# Side-chain changes in a minibinder against the DNA polymerase III chi subunit

The target was the chi subunit of DNA polymerase III from Betaproteobacteria.

Target sequence: MARIDFHSNVSNKLEYACRLTRKIWSATPVGEPVRNIVMVGETADLKKLDELLWAFSATDFLPHCLIEDEVAIDTPILLADDFLSPALSHLPHADVLIHLGMRMPSDVPGLLARFPRIVEVVTIDEAERLAGRERYKTYRDLGHELHNFDQSKA

Starting binder sequence: SIAFERPFDNLEDLIKWFMKNKDEFPKEKARILELIKIVREDPGDAKAIAELSREIWPAYVAKARRDRQ

Computed backbone of the complex, before any changes:
Amino acid sequence: MARIDFHSNVSNKLEYACRLTRKIWSATPVGEPVRNIVMVGETADLKKLDELLWAFSATDFLPHCLIEDEVAIDTPILLADDFLSPALSHLPHADVLIHLGMRMPSDVPGLLARFPRIVEVVTIDEAERLAGRERYKTYRDLGHELHNFDQSKA
Amino acid sequence: SIAFERPFDNLEDLIKWFMKNKDEFPKEKARILELIKIVREDPGDAKAIAELSREIWPAYVAKARRDRQ
Repeated sequence: MARIDFHSNVSNKLEYACRLTRKIWSATPVGEPVRNIVMVGETADLKKLDELLWAFSATDFLPHCLIEDEVAIDTPILLADDFLSPALSHLPHADVLIHLGMRMPSDVPGLLARFPRIVEVVTIDEAERLAGRERYKTYRDLGHELHNFDQSKA
Repeated sequence: SIAFERPFDNLEDLIKWFMKNKDEFPKEKARILELIKIVREDPGDAKAIAELSREIWPAYVAKARRDRQ
């Protein structure tokens, strides 16, 4: 049983994703294992996200790389352009997936079996909202735990 | 191990780590020291902060791997 949290009506997707990643990263006490994170999005967004994660907070260090990078096995935060990248078969990352794109996963049962926590970030954009609704229905129809956090009222 | 630990709380701790270990990274040393100077003179320079962090992380991983052997 996976938990899926939808953060809906987000106005700045990549900045929101950075704050969320920092929150998950910072929740673990020093000296204890951190939750690893796989962030899935479109290639152009990953390039921007890479730079933002290094620099969006001068007081935080969020070690990350592309999932295909040689250092991925030692890096707690990975950037990927697919939900179940083939590289994952050689990596330990199985804690949290943050989805920033519009695509439906091609293997939803496999995705939810690997990642017990999924975070969906959906902007105010109508096409993104419609695509996110279809993913929501898919997860709900499979009987997973769903929560929605509507950012239009923040 | 496959468990991840938080190596540093912030970028300044990573800089301190690099200054302690810089002689193990002769190829990267000059560029990383230049970037440290830039970031300390302008802490709002997001591009320099990103470049510095991107340079130091693989160095950190390389040393951690060596120390495990």

None of these binders was made or assayed; all structures and effects on binding are computed predictions.

## Helix 3 beside the target's Trp54

The first candidate, Arg54Leu, was predicted to destabilize the complex relative to the starting design. On the binder's helix 3, Arg54 had formed a salt bridge with the target's Asp50 while lying against the target's Trp54. Leucine still touched the tryptophan but had no charge to offer the aspartate, which probably explained the loss. The starting design remained the current lead, the basis for each new candidate until one improved on it.

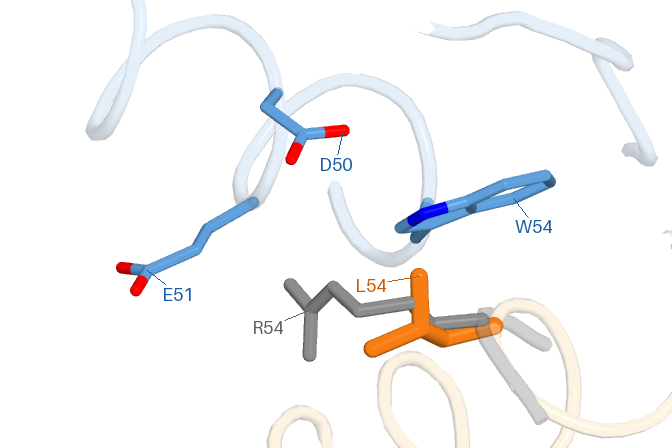
Arg54Leu, with the old side chain in gray, the new one in orange, and target residues Asp50, Glu51 and Trp54 in blue. The close-ups each come from a single predicted structure, whose polar contacts are dashed; the discussion ignores those that don't recur across predictions.

Next door, Ser53Val was predicted to destabilize the complex severely. Serine had fitted against the target's Trp54 and Phe61, whereas valine met only Trp54, and farther along the helix the binder's Arg65 lost its salt bridge to the target's Glu70. A branched side chain may have been too bulky here to let the helix settle.

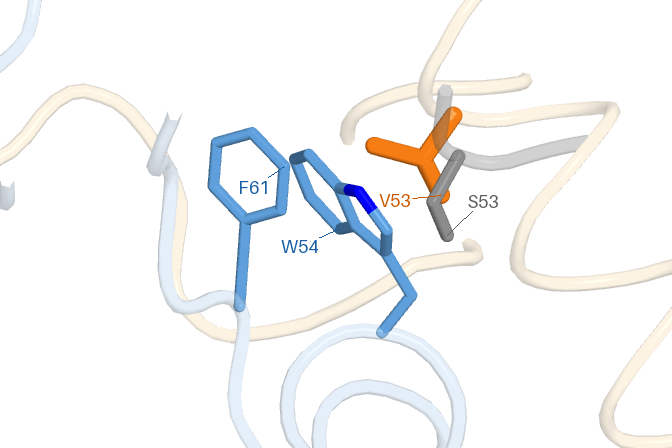
Ser53Val beside the target's Trp54 and Phe61.

## The binder's N-terminal loop

Pro7Ile left predicted stability about the same and was not kept. Proline had rested on the target's Trp25, while isoleucine only grazed the target's Val30. Neither that tryptophan contact nor proline's rigidity appeared essential.

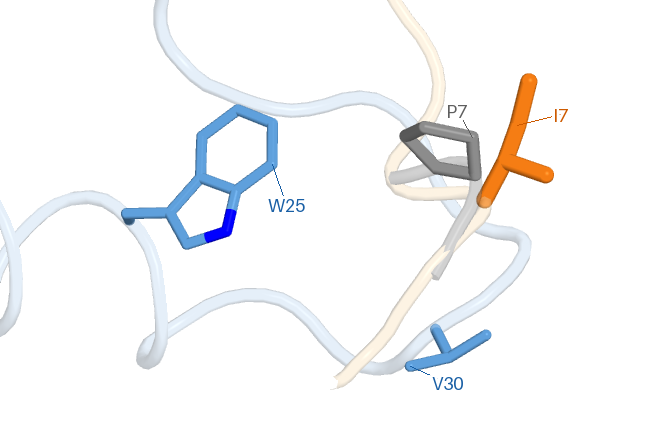
Pro7Ile with the target's Trp25 and Val30.

Phe4Asp also made little predicted difference. The phenyl ring had nestled among the target's Asn36, Asp74, Thr75, Pro76, Pro92 and His93, and aspartate retained only the main-chain hydrogen bond to the target's Val34. The binder's Ile2 and Ala3 came to lie against Asp74 of the target, perhaps offsetting the loss.

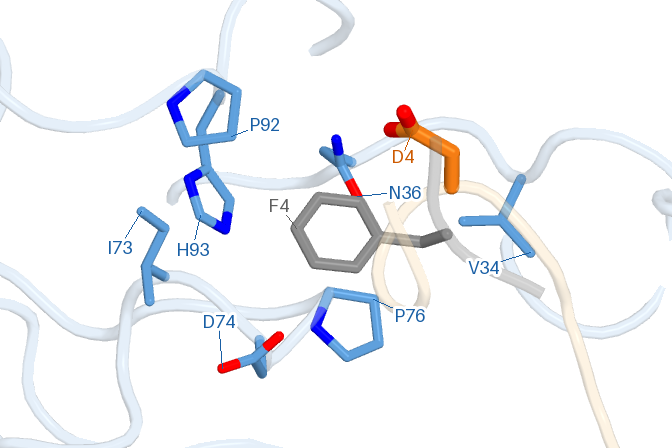
Phe4Asp among the target's Val34, Asn36, Asp74, Pro76, Pro92 and His93.

With Phe4Glu, the complex was again predicted to be about as stable as before. The backbone bond to the target's Val34 survived and the ring's contacts vanished, this time with no gains elsewhere. The ring seemed to contribute less than its many neighbors suggested, though the current lead kept it.

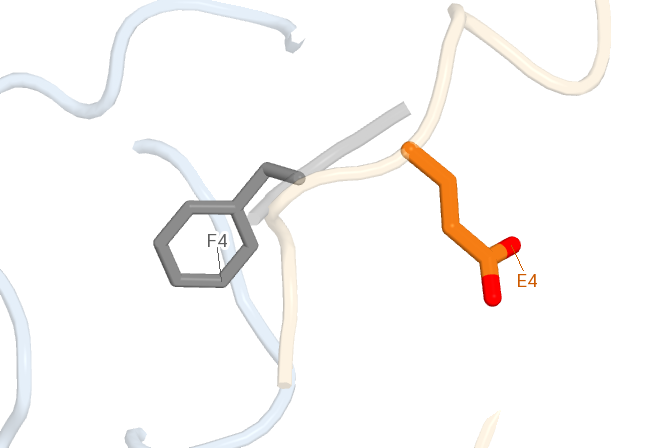
Phe4Glu, with the old binder laid onto the new pose and no target residue near enough to draw.

## Around the target's Val71 and Phe61

Pro58His, in helix 3, was predicted to stabilize the complex and became the current lead. Proline had made no lasting contact with the target, but histidine reached its Val71, and a backbone hydrogen bond appeared between the binder's Asp9 and the target's Phe61. Because proline lacks the amide hydrogen that a regular helix uses, the benefit could have come from better helix geometry as well as from the added contacts.

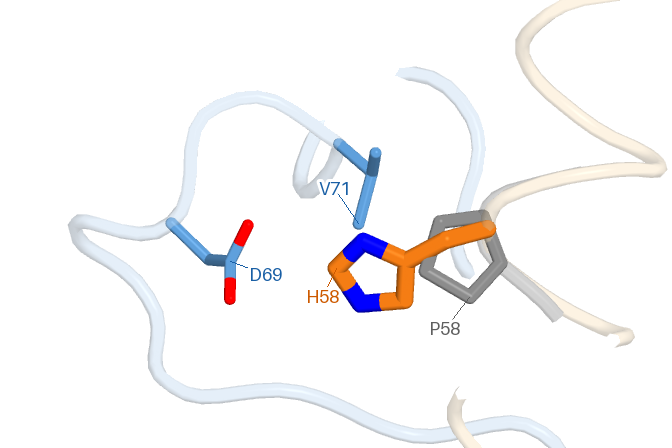
Pro58His near the target's Asp69 and Val71.

On this new background, the loop change Phe8Ile was neutral in the prediction and was set aside. Phenylalanine had leaned on the target's Phe61, which isoleucine hardly reached. The binder's Leu11 and Ser53 picked up contact with that ring, and its Pro7 with the target's Trp25, possibly in compensation. Meanwhile, binder residues Arg6 and Asn10 stopped resting against the target's Trp25 and Thr59, respectively.

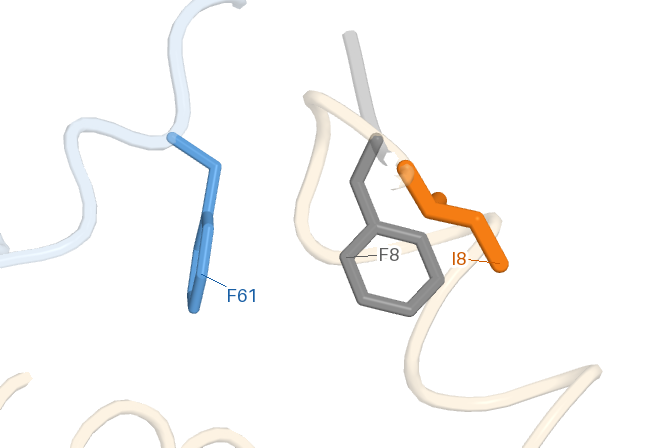
Phe8Ile next to the target's Phe61.

A large destabilization was predicted for Val61Lys in helix 3. Valine had sat against the target's Val71 and Asp74; lysine left Val71 but stayed on Asp74 and hydrogen-bonded to its backbone. The binder's Leu11 and Ser53 gained bonds to the target's Ser57, yet the binder's Trp57 lost its hold on the target's Thr75 and Pro76. The long, charged side chain probably shifted the helix, at a cost the new hydrogen bonds did not repay.

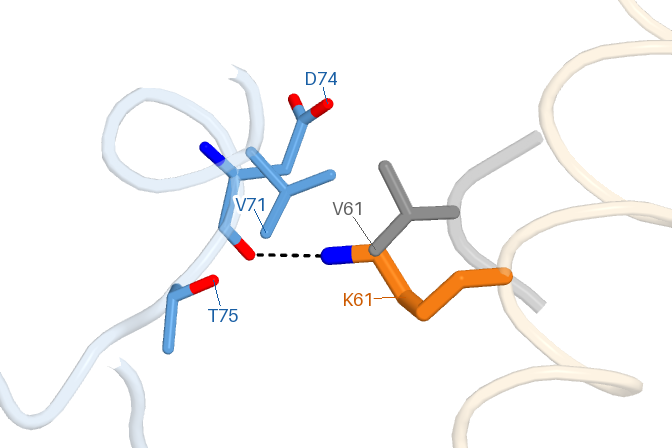
Val61Lys with the target's Val71, Asp74 and Thr75.

Back in the loop, Phe8Leu was predicted to destabilize the complex. Leucine preserved contact with the target's Phe61, and the binder's Pro7 settled against the target's Trp25 and Pro63, while the binder's Arg6 lost its bond to the backbone of the target's Thr28. These contacts did not explain why leucine fared worse than isoleucine.

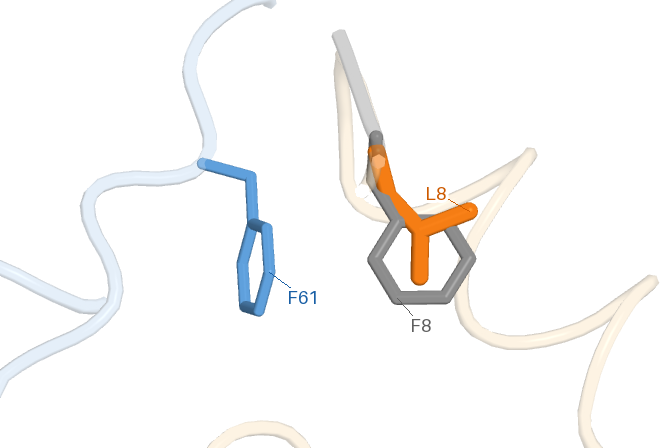
Phe8Leu beside the target's Phe61.

The helix 3 change Trp57Asn was predicted to destabilize the complex greatly. Tryptophan had spanned the target's Trp54, Phe61, Pro63, Thr75 and Pro76, with a hydrogen bond to Thr75. Asparagine reached neither Thr75 nor Pro76. The binder's loop also rearranged, gaining contacts through Phe4 and Arg6 but losing backbone bonds to the target's Trp25 and Phe61. A small polar amide apparently could not replace a broad indole ring on this largely nonpolar surface.

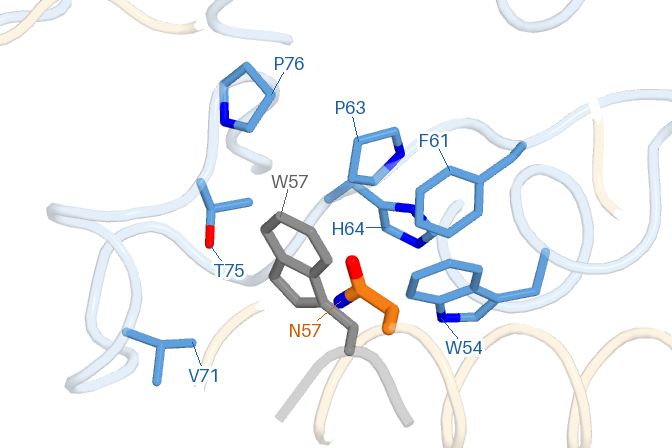
Trp57Asn amid the target's Trp54, Phe61, Pro63, Thr75 and Pro76.

## The loop along the target's Val34 and Pro92

Arg6Thr had no appreciable effect on predicted stability. Arginine had hydrogen-bonded to the backbone of the target's Trp25 and Thr28 and lain against Trp25 and Val34; threonine simply touched Trp25. Other contacts went too, including the backbone bond from the binder's Phe4 to the target's Val34. The loop seemed to tolerate more than one arrangement, and Arg6 stayed.

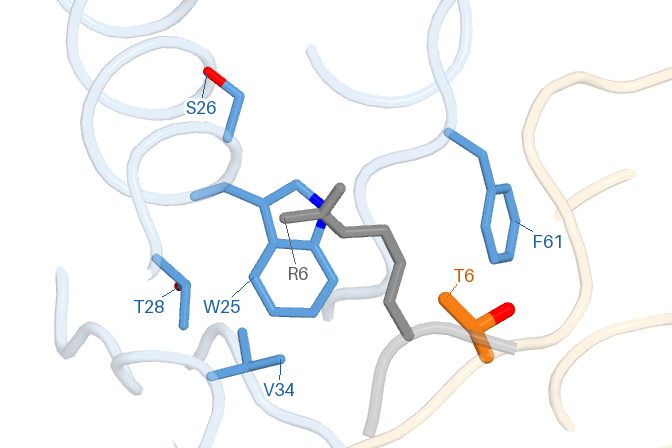
Arg6Thr with the target's Trp25, Ser26, Thr28, Val34 and Phe61.

Ile2Leu was likewise predicted to be neutral and was not carried forward. In the current lead, isoleucine had no consistent partner, whereas leucine met the target's Pro92. An extra nonpolar contact so near the chain's end, where residues are often mobile, may have been worth little.

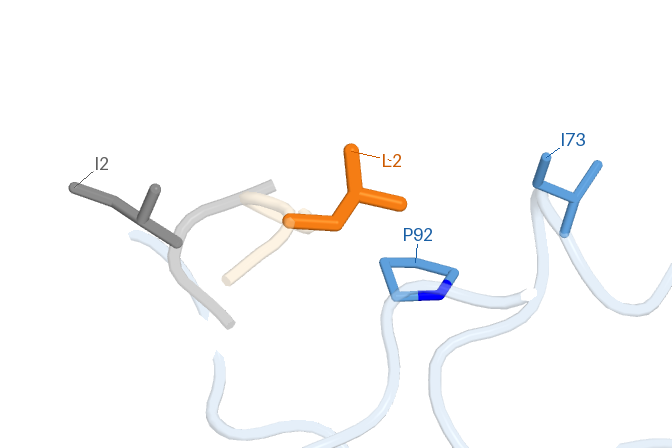
Ile2Leu near the target's Ile73 and Pro92, with the old binder laid onto the new pose.

For Phe4Val, the prediction was a strongly destabilized complex. Valine kept the backbone bond to the target's Val34 and none of the ring's packing. The binder's Ile2 moved against the target's Asn36 and His93, while its Arg6 and Asp9 lost bonds to the backbone of the target's Trp25 and Phe61, respectively. Removing the ring was unlikely to be the whole cause, since aspartate and glutamate had been tolerated, albeit before Pro58His. Valine's nonpolar branch, close to the backbone, may have forced a less favorable path on the loop.

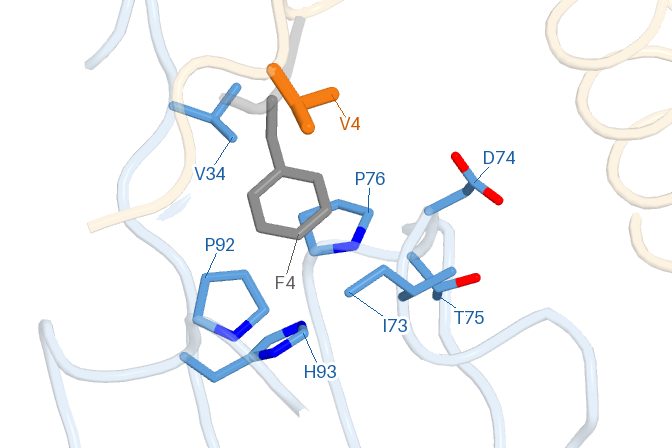
Phe4Val among the target's Val34, Asp74, Thr75, Pro76, Pro92 and His93.

At the same position, Phe4Asn was predicted to stabilize the complex, and it joined Pro58His in the current lead. Asparagine also gave up the ring's packing and kept the main-chain bond, but its side chain hydrogen-bonded to the target's Asn36, Asp95 and Val34 backbone. The binder's Ser1 and Ile2 gained bonds to the target's Ile73 and Asp74, respectively, although its Arg6 lost the bond to the target's Trp25.

A neutral amide both donates and accepts hydrogen bonds, which plausibly set asparagine apart. Aspartate and glutamate normally only accept them and would share the charge of the target's Asp95, while valine's side chain can form none.

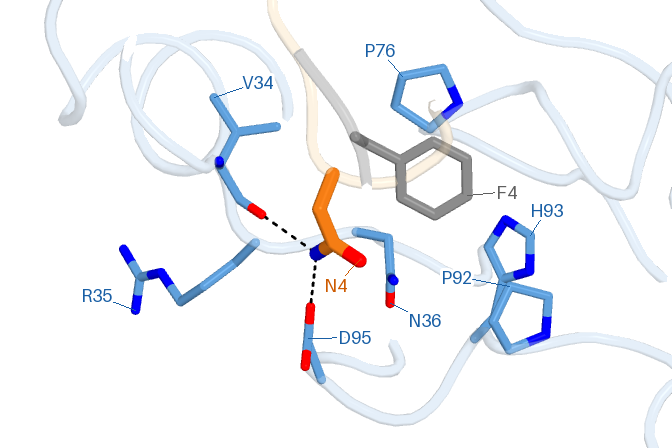
Phe4Asn with the target's Val34, Arg35, Asn36, Pro76, Pro92, His93 and Asp95.

## Helix 3 near the target's Ala55

Ala46Lys was predicted neither to stabilize nor to destabilize the complex, so alanine stayed. Lysine made fuller contact with the target's Ala55, which alanine had only brushed. However, the binder's loop lost contacts with the target's Thr28 and Val30, and the exchange brought no evident advantage.

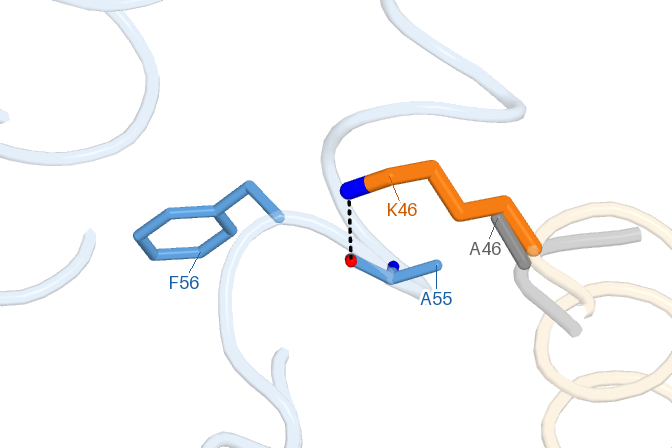
Ala46Lys beside the target's Ala55 and Phe56.

One helical turn along, Ile49Lys left predicted stability essentially unchanged and was also passed over. Isoleucine had lain against the target's Ala55; lysine instead touched the target's Ala58 and bonded to the backbone of its Ser57 and Ala58. Hydrogen bonds at a protein surface compete with water, which may be why trading nonpolar contact for them gained nothing.

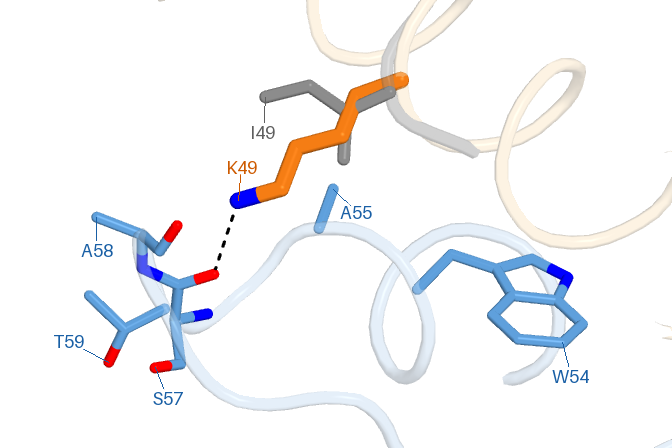
Ile49Lys with the target's Trp54, Ala55, Ser57, Ala58 and Thr59.

## The target's Phe61 and its acidic patch

The loop change Asp9His came out level with the current lead in predicted stability and was not adopted. Aspartate had touched the target's Val30, whereas histidine showed a backbone hydrogen bond with the target's Phe61. That bond involved only main-chain atoms and had been seen with aspartate too, so histidine probably added little of its own.

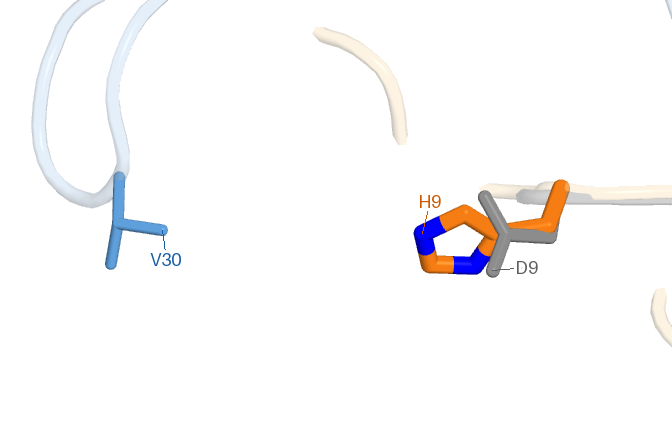
Arg-free view of Asp9His near the target's Val30.

Late in helix 3, Arg65Met was predicted to leave the complex about as stable. Arginine had formed salt bridges with the target's Glu70 and Asp74 and a hydrogen bond to the Glu70 backbone. Methionine merely skimmed those residues and the target's Val71 and Ile73. These charge pairs seemed more dispensable than that of the binder's Arg54, perhaps because the binder's Arg68 also paired with Asp74. The current lead retained arginine.

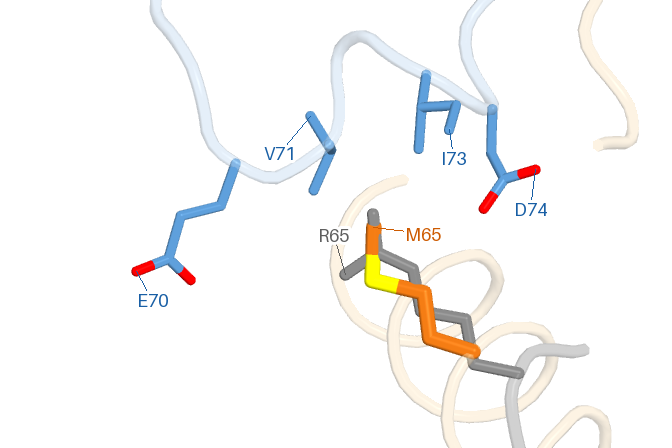
Arg65Met with the target's Glu70, Val71, Ile73 and Asp74.

In helix 1, Leu14Ala was predicted to stabilize the complex and was kept. Alanine still touched the target's Phe61, as leucine had, and the binder's Leu11 now joined it against the ring. The binder's loop gave up contacts with the target's Thr28 and Val30, but the same had happened with the neutral Ala46Lys. The likelier source of the gain was therefore that a smaller side chain let helix 1 fit more closely around Phe61.

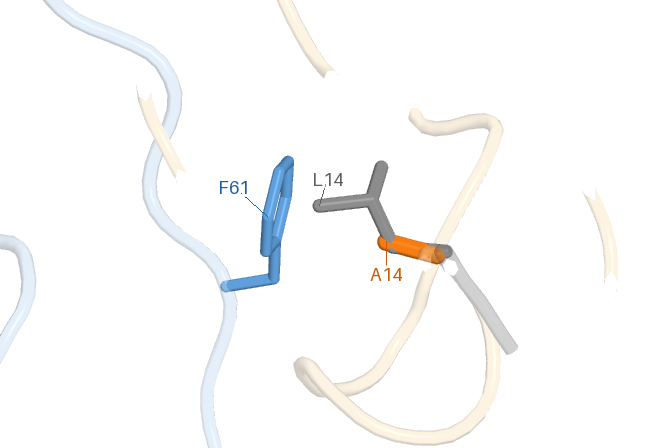
Leu14Ala beside the target's Phe61.

## The interface as a whole

The best design carried Phe4Asn/Leu14Ala/Pro58His and was predicted to form a far more stable complex than the starting binder, with a confidently modelled interface.

Final binder sequence: SIANERPFDNLEDAIKWFMKNKDEFPKEKARILELIKIVREDPGDAKAIAELSREIWHAYVAKARRDRQ

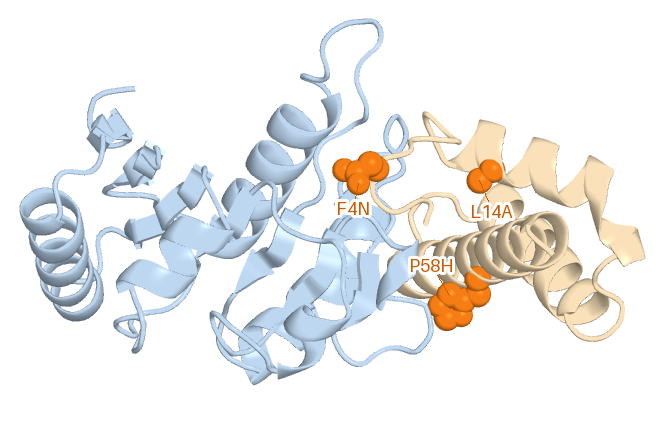
The whole final complex, with the target in pale blue, the binder in pale orange and the side chains of Phe4Asn/Leu14Ala/Pro58His as orange spheres.

The predictions favored a binder whose helix 3 covered the target's nonpolar surface from Trp54 and Phe61 across to Val71 and Pro76. On the binder, that meant a broad aromatic ring at Trp57, a small side chain at Ser53 and a compact nonpolar one at Val61. It also meant a positive charge at Arg54, facing the target's Asp50, and histidine in preference to proline at position 58. Outside that helix, they favored a small alanine at binder position 14 and an asparagine at position 4, able to hydrogen-bond with the target's Val34, Asn36 and Asp95.

Binder positions 2, 6, 7, 9, 46, 49 and 65 each tolerated the one alternative tried, without a predicted gain, and position 8 accepted phenylalanine or isoleucine. The predictions argued against leucine at position 8 or 54, and most strongly against valine at 4 or 53, lysine at 61 and asparagine in place of Trp57.